Review of a minibinder against a putative pre-16S rRNA nuclease

The target is a putative pre-16S rRNA nuclease from Comamonadaceae: MSAPVLDVPPHFNTFLAFDYGLKRTGVAVGNRLLRTATAQSTIKAEGDARLAQAELRVKEWQPDALVVGVPFHPDGASHDNTLRARKFARQLRGRLKLQVYEVDERYSTTEALAGGARDPDGGAACVILEQFLRSLP

The starting binder has 78 residues: QEEERAKILYQAFDRLYQELRYRNNRKNKRNARGFSLSSFAKLREKMRELIKSSDGDPKELIKALKFIIRLIRRFLRA

Computed backbone of the complex, before any changes:
């Protein structure tokens, strides 16, 4: 049992995470020292408008880097949402010139299913970000 | 110097957290931005843990306090 190793500079403290969806993108903000994530208002926009909203959140929080959850089939195979989430991550990198870490949601999905929690205020983005923060030294 | 700054920030955090609790007790526990008092209670617990683990290192405490103060202030202005 092992979690993926991410090469994250030790001085990176503030992170903004995105849970990509076709019409809704969950948002969470977190801090490495506190190791917990807090939901932010969901982005209810698509295409270029979604990127503009993400940019506003980056201006507000001035994160050191971004985090994007990437869903896979349980065996690691890609499906349509995998490709869309990765495209979103590429767009964030190009638009905002920040490091964007992709987090495999299979680890998050397993714990979420065991817990069964639902949070309409961006809970999935918090789960993604807290797993990312937990992986940091 | 940094110990004094951390103390001032902690007092500001404590005052803001009490304001958050007061408003939550008199209004809906959730707002349009998706925050709840339970989320801030979790953050307060983590802040207390950080204080214990960083005893004698005010620089880390200042960073965490600035972050949580900003988060509370944004919530209170929503």

All structures and binding effects described here are computed predictions, and none has been measured.

Trial 1 makes two edits to the binder, p.Leu43Val and p.Leu50Tyr, and basically they push predicted binding downward. Both sit in helix 2, where Leu43 rests against target Thr36 and Leu50 grazes target Leu33 and Leu34. The variant cannot be placed reliably on the target. Valine may be too short or tyrosine too bulky, but the effects cannot be separated. The starting design remains the parent sequence, the best so far and the base for further edits.

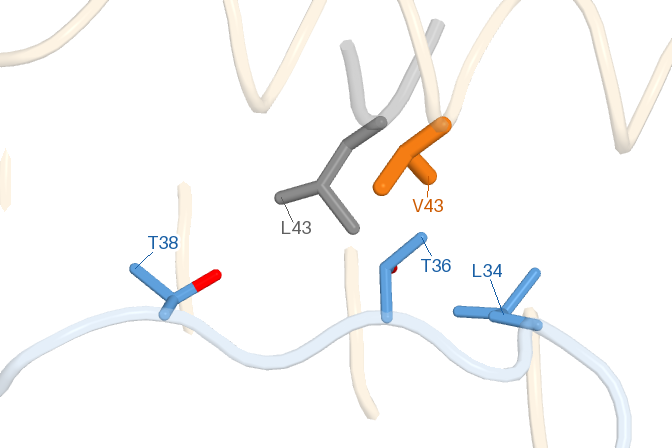
The p.Leu43Val edit, with the old side chain in gray, the new one in orange, and target Leu34, Thr36 and Thr38 in blue. In every panel, a dashed line is a polar contact in that particular model; the text follows the consensus of the predictions, so the two can differ.

Trial 2 modifies the binder through p.Arg30Tyr, and its predicted affinity holds about steady. Arg30, in a binder loop, forms a salt bridge with target Asp121, whereas tyrosine finds no lasting contact. The bridge seems to contribute little, as is common for exposed charge pairs on flexible loops. The parent sequence keeps arginine.

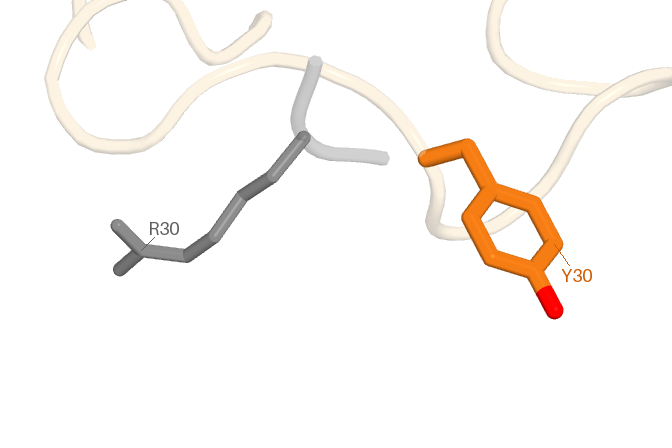
The p.Arg30Tyr edit, with the old binder laid onto the new pose and no target residue near enough to draw.

In trial 3, I'd call p.Ala64His a loser for predicted binding. Ala64, in binder helix 3, nestles against target Leu33 and Leu34. Histidine yields no trustworthy bound model, plausibly because a larger, polar ring does not fit where a methyl group meets these leucines. The edit is dropped.

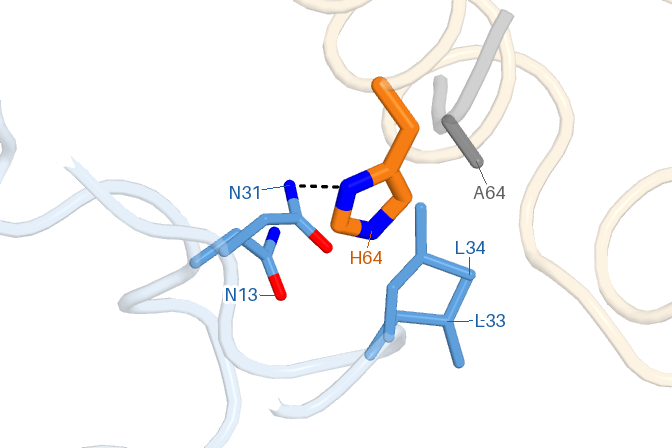
The p.Ala64His edit beside target Asn13, Asn31, Leu33 and Leu34.

Trial 4 combines p.Arg30Gln, p.Phe67His and p.Leu71Met, which push computed binding downward. In binder helix 3, Phe67 lies across target strand residues Thr14, Val29, Gly30 and Asn31 and also meets Leu34 and Trp61, while binder Leu71 touches target Thr38 and Trp61. The variant's placement is uncertain. Since losing the binder's Arg30 bridge costs little in trial 2, the disturbed hydrophobic packing is the likelier cause. None of the edits is kept.

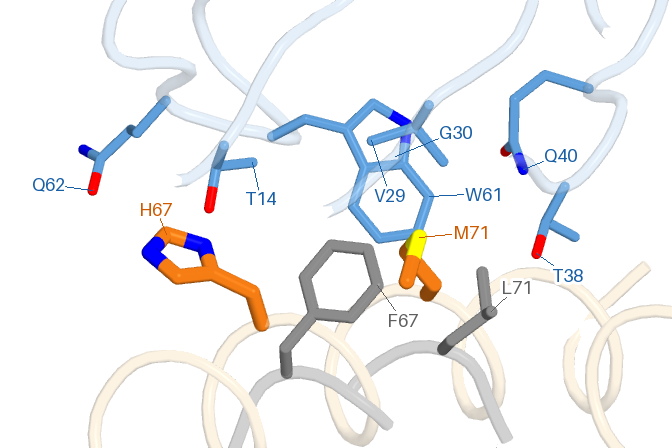
The p.Phe67His and p.Leu71Met edits among target residues including Thr14, Val29, Thr38 and Trp61.

In trial 5 the binder changes through p.Lys42His and p.Phe67Thr, and its modelled affinity falls. Lys42, in binder helix 2, hydrogen-bonds to target Thr36 and forms a salt bridge with Glu130. No dependable complex emerges for the variant. Histidine is shorter and mostly uncharged, and threonine cannot cover the surface that a phenyl ring does, so either edit could be responsible. The parent sequence stands.

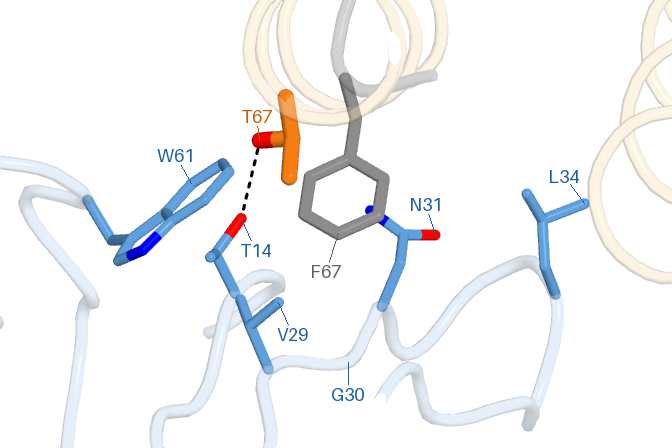
The p.Phe67Thr edit with target Thr14, Val29, Gly30, Asn31, Leu34 and Trp61.

Trial 6 pairs p.Leu50Val with p.Arg74Phe, and I'd call the pair a predicted loser for binding. Arg74, in binder helix 3, lies along target Glu60 and Trp61 and forms a salt bridge with that glutamate. Phenylalanine cannot supply this polar interaction, and valine may shorten an already marginal reach to target Leu33 and Leu34. With the variant's docking unresolved, both explanations are tentative. Neither edit is retained.

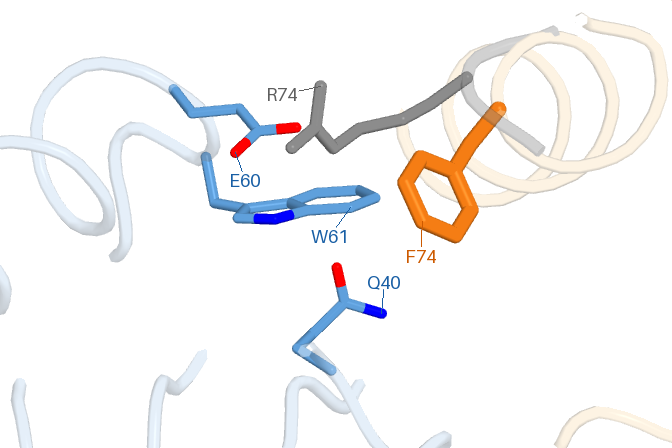
The p.Arg74Phe edit near target Gln40, Glu60 and Trp61.

Trial 7 brings p.Met47Phe, p.Ala64Ile and p.Arg74Ile, which basically drive expected binding down. Met47, in binder helix 2, only brushes target Leu34, which binder Ala64 also meets. Enlarging both could crowd that target loop, while isoleucine at 74 gives up the charge that pairs with target Glu60. There is no reliable bound structure to settle the matter, and the set is discarded.

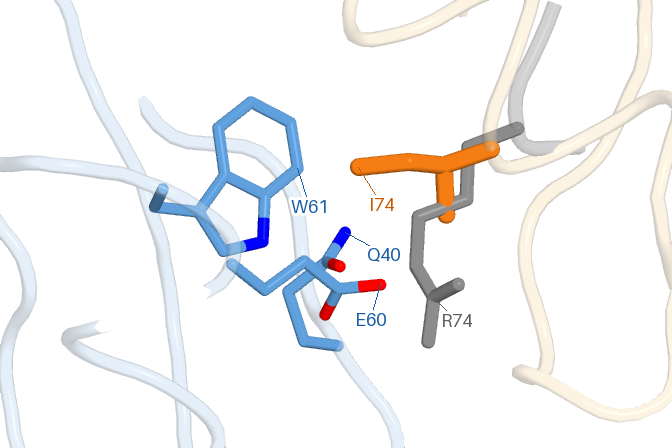
The p.Arg74Ile edit near target Gln40, Glu60 and Trp61.

Trial 8 alters the binder through p.Leu43Ile, p.Phe67Gln and p.Arg74His, and its predicted affinity falls. The new contacts are too uncertain to read. Flexible, polar glutamine is probably a poor substitute for the ring against target Val29, Leu34 and Trp61, and histidine is unlikely to preserve the salt bridge to target Glu60. No single edit can be blamed, and the parent sequence is unchanged.

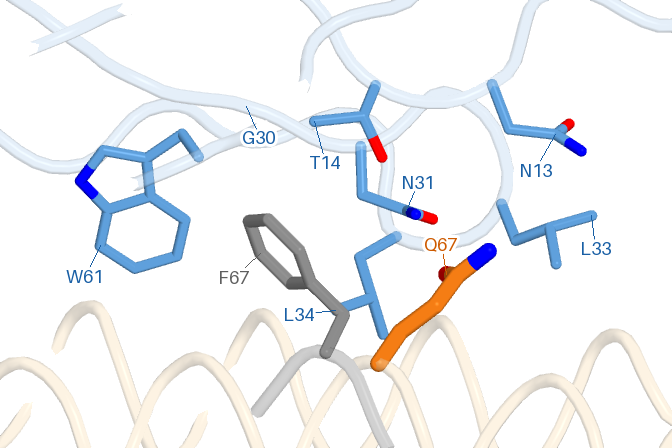
The p.Phe67Gln edit, with the variant laid onto the earlier design's pose, among target residues including Thr14, Asn31, Leu34 and Trp61.

In trial 9, I'd call p.Lys46Arg with p.Arg70Lys a winner for predicted binding. In binder helix 2, position 46 shifts its packing from target Thr36 to Leu34. In helix 3, Lys70 preserves the hydrogen bond to the backbone of target Glu60 and the contact with Trp61, and now also lies against that glutamate. Elsewhere, binder Leu43 reaches target Leu34, and the binder's own Glu60 meets target Leu33. Both edits conserve charge, so a closer fit may explain their joint benefit. Both enter the parent sequence.

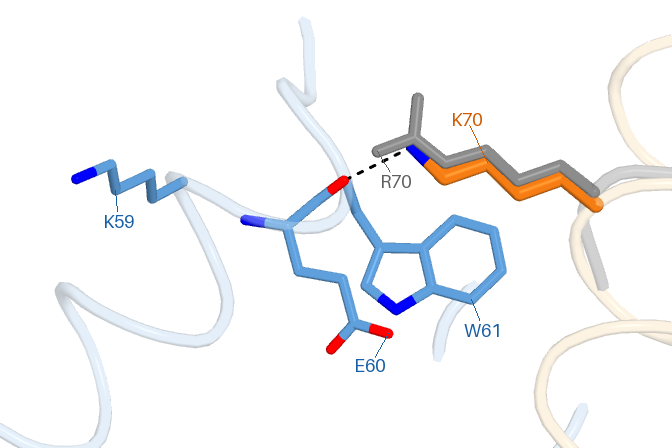
The p.Arg70Lys edit alongside target Lys59, Glu60 and Trp61.

Trial 10 applies p.Lys42Arg, p.Leu50Val and p.Lys70Leu, which push modelled binding downward. In the parent sequence, Lys42 pairs with target Glu130, Leu50 skims target Leu33, and Lys70 bonds to the backbone of target Glu60. A leucine side chain cannot donate that hydrogen bond, making it a reasonable suspect, although the variant has no convincing placement to confirm this. The edits are set aside.

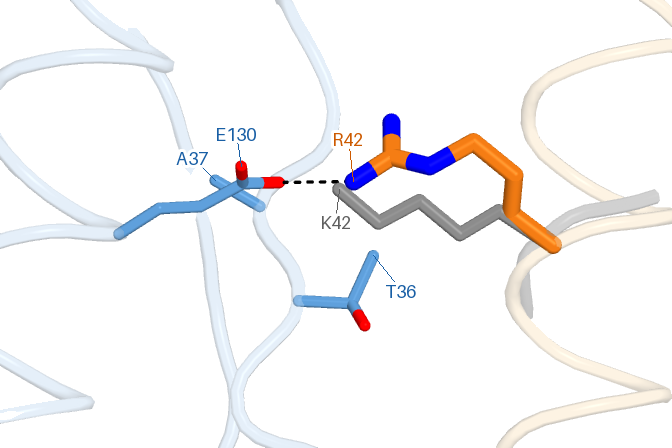
The p.Lys42Arg edit with target Thr36, Ala37 and Glu130.

It is through p.Lys42Ser and p.Ala64Val that trial 11 modifies the binder, and its computed affinity falls. The bound arrangement is again uncertain. Serine lacks the charge and reach that bring binder Lys42 to target Glu130 and Thr36, and branched valine may crowd target Leu33 and Leu34, consistent with the other enlargements of binder Ala64. Neither edit carries forward.

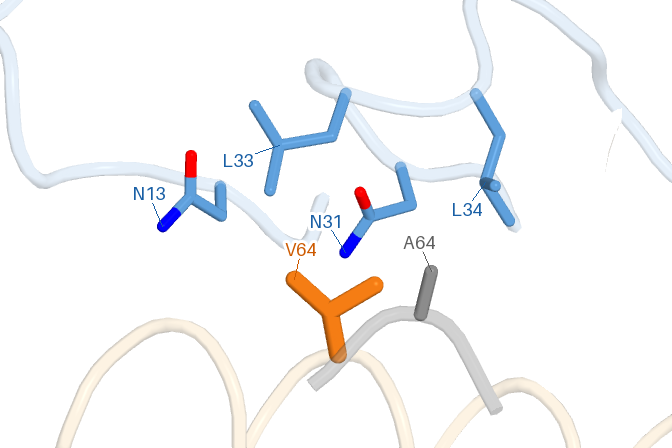
The p.Ala64Val edit beside target Asn13, Asn31, Leu33 and Leu34.

In trial 12, I'd call p.Phe75Ile a loser for expected binding. At this position in binder helix 3, neither side chain holds a consistent contact with the target, so the contacts do not explain the result. Phenylalanine stays.

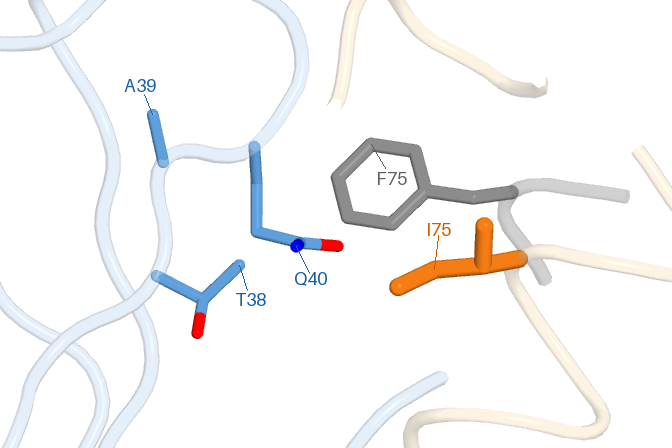
The p.Phe75Ile edit with target Thr38, Ala39 and Gln40.

Basically, p.Ser39Arg in trial 13 pushes predicted binding upward. Ser39, in binder helix 2, only just reaches target Thr38. Arginine extends far enough to hydrogen-bond to the backbone of target Ala37 and form a salt bridge with Glu130. Its long, positively charged side chain appears well suited to a backbone carbonyl lying near a carboxylate. As a lone edit it earns the credit, and it joins the parent sequence.

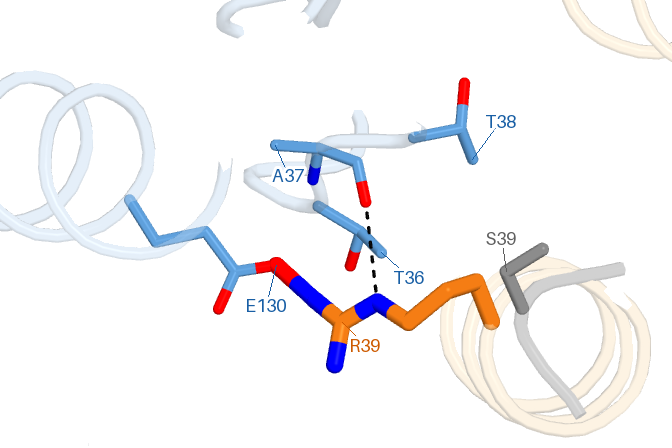
The p.Ser39Arg edit with target Thr36, Ala37, Thr38 and Glu130.

Trial 14 changes the binder through p.Lys63Met, p.Ile68Val and p.Lys70Glu, and its modelled affinity falls. All three helix 3 positions loosen their contacts. Where Lys63 rests on target Leu33 and Ile68 on target Leu34, their replacements make only glancing contact. Binder Glu70 loses the hold on target Glu60 and Trp61, probably because it cannot donate the backbone hydrogen bond and brings negative charge toward an acidic residue. The individual costs are unknown, and all three are dropped.

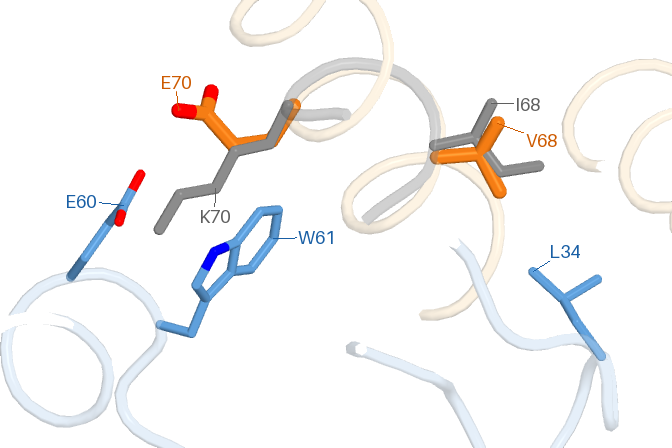
The p.Lys70Glu and p.Ile68Val edits with target Leu34, Glu60 and Trp61.

Trial 15 combines p.Leu43Ile, p.Ile68Ala and p.Arg74Gln, and I'd call the set a winner for computed binding. Binder Ile43 keeps leucine's contacts with target Leu34 and Thr36, while Ala68 largely withdraws from target Leu34. Binder Gln74 trades the salt bridge with target Glu60 for hydrogen bonds to both Gln40 and Glu60, which suits an amide able to donate and accept.

Further away, binder Arg39 gains packing against target Thr36 and Cys126, and binder Phe40 against target Thr38. Binder Met47 and Glu60 lose their packing on target Leu34 and Leu33, respectively. The helices may be settling into a better position, but no edit can claim the gain alone. All three pass into the parent sequence.

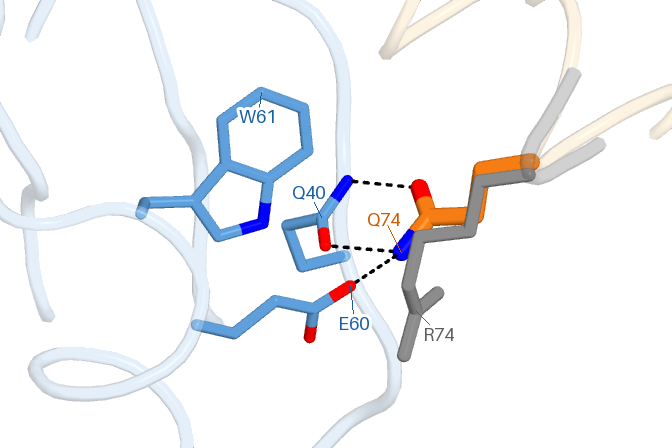
The p.Arg74Gln edit near target Gln40, Glu60 and Trp61.

Trial 16 introduces p.Phe35Tyr, p.Arg46Trp and p.Phe67His, which push predicted binding sharply downward. Binder position 35 touches target Asp119 with either ring. Binder Trp46 lies against target Leu34, Arg35 and Thr36, removing a like-charge encounter with Arg35 but also arginine's hydrogen bond to the backbone of target Leu33. Binder His67 loses target Thr14 and Val29.

Although binder Met47 picks up target Leu33 and Leu34, binder Arg39, Phe40 and Ile43 lose their packing on target Cys126, Thr38 and Thr36, respectively. Poorer coverage of the target's strands would fit the earlier replacements of binder Phe67, though the lost hydrogen bond may matter too. The parent sequence stands.

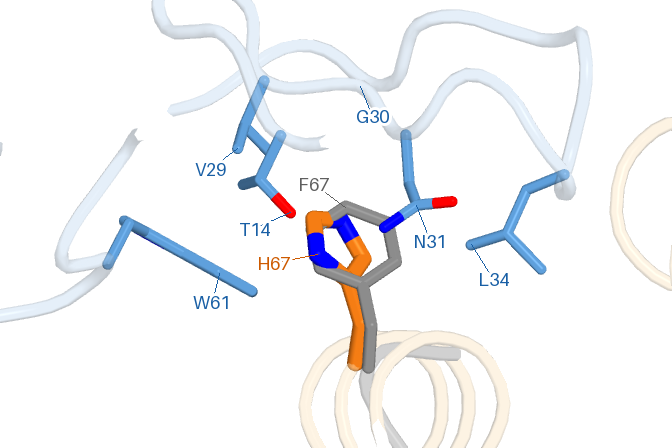
The p.Phe67His edit with target Thr14, Val29, Gly30, Asn31, Leu34 and Trp61.

Trial 17 modifies the binder through p.Glu60Thr, and its expected affinity holds roughly steady. The binder's Glu60, in helix 3, hydrogen-bonds to target Asn13. Threonine instead leans on target Leu33, as binder Leu61 now does too. The added packing may offset the lost bond, and the edit is not adopted.

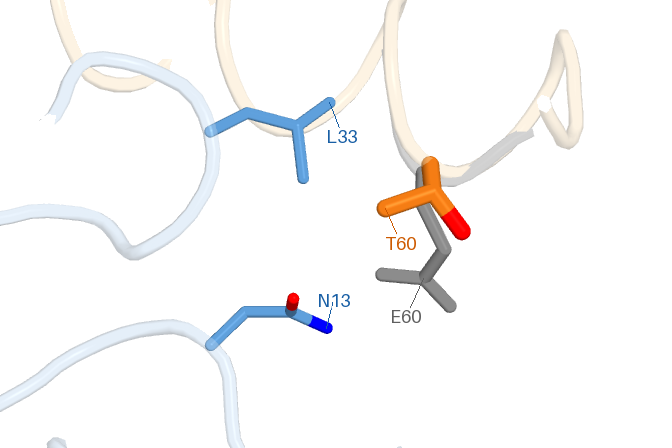
The p.Glu60Thr edit beside target Asn13 and Leu33.

The best design overall comes from trial 15 and carries p.Ser39Arg, p.Leu43Ile, p.Lys46Arg, p.Ile68Ala, p.Arg70Lys and p.Arg74Gln. Its predicted binding is far better than that of the starting design, and its interface is modelled with confidence.

Its sequence is: QEEERAKILYQAFDRLYQELRYRNNRKNKRNARGFSLSRFAKIRERMRELIKSSDGDPKELIKALKFAIKLIRQFLRA

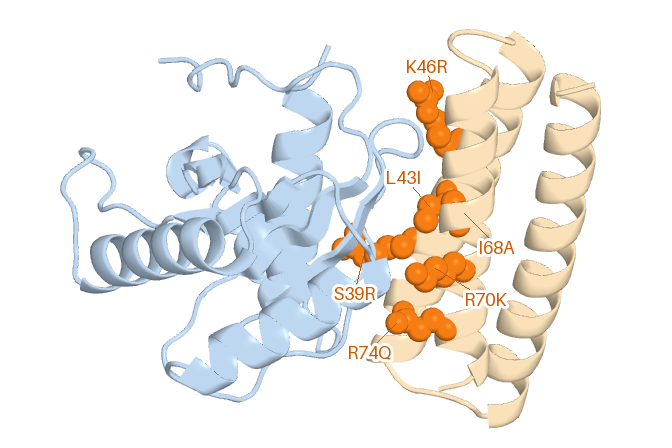
The whole final complex, with the target in pale blue, the binder in pale orange, and side chains that differ from the start as orange spheres.

Against this target, the predictions favor a hydrophobic center with polar contacts around it. On binder helix 3, that means phenylalanine at 67 over the target's strands and Trp61, a small alanine at 64 against target Leu33 and Leu34, and leucine at 71 against target Thr38 and Trp61. Near target Glu60 they favor hydrogen-bond donors, with lysine at binder position 70 and glutamine at 74, where a positive charge appears dispensable.

On binder helix 2, the clearest preference is arginine at 39, reaching target Glu130 and the Ala37 backbone. The favored design also has lysine at 42, isoleucine at 43 and arginine at 46 along the target loop from Leu33 to Thr36, although these are tested only in combinations. Binder positions 30 and 60 each tolerate the lone substitution tried.

The predictions argue against enlarging binder Ala64 or replacing binder Phe75 with isoleucine. On the evidence of combined edits, they also disfavor polar replacements for binder Phe67, leucine or glutamate at 70, and hydrophobic side chains at 74.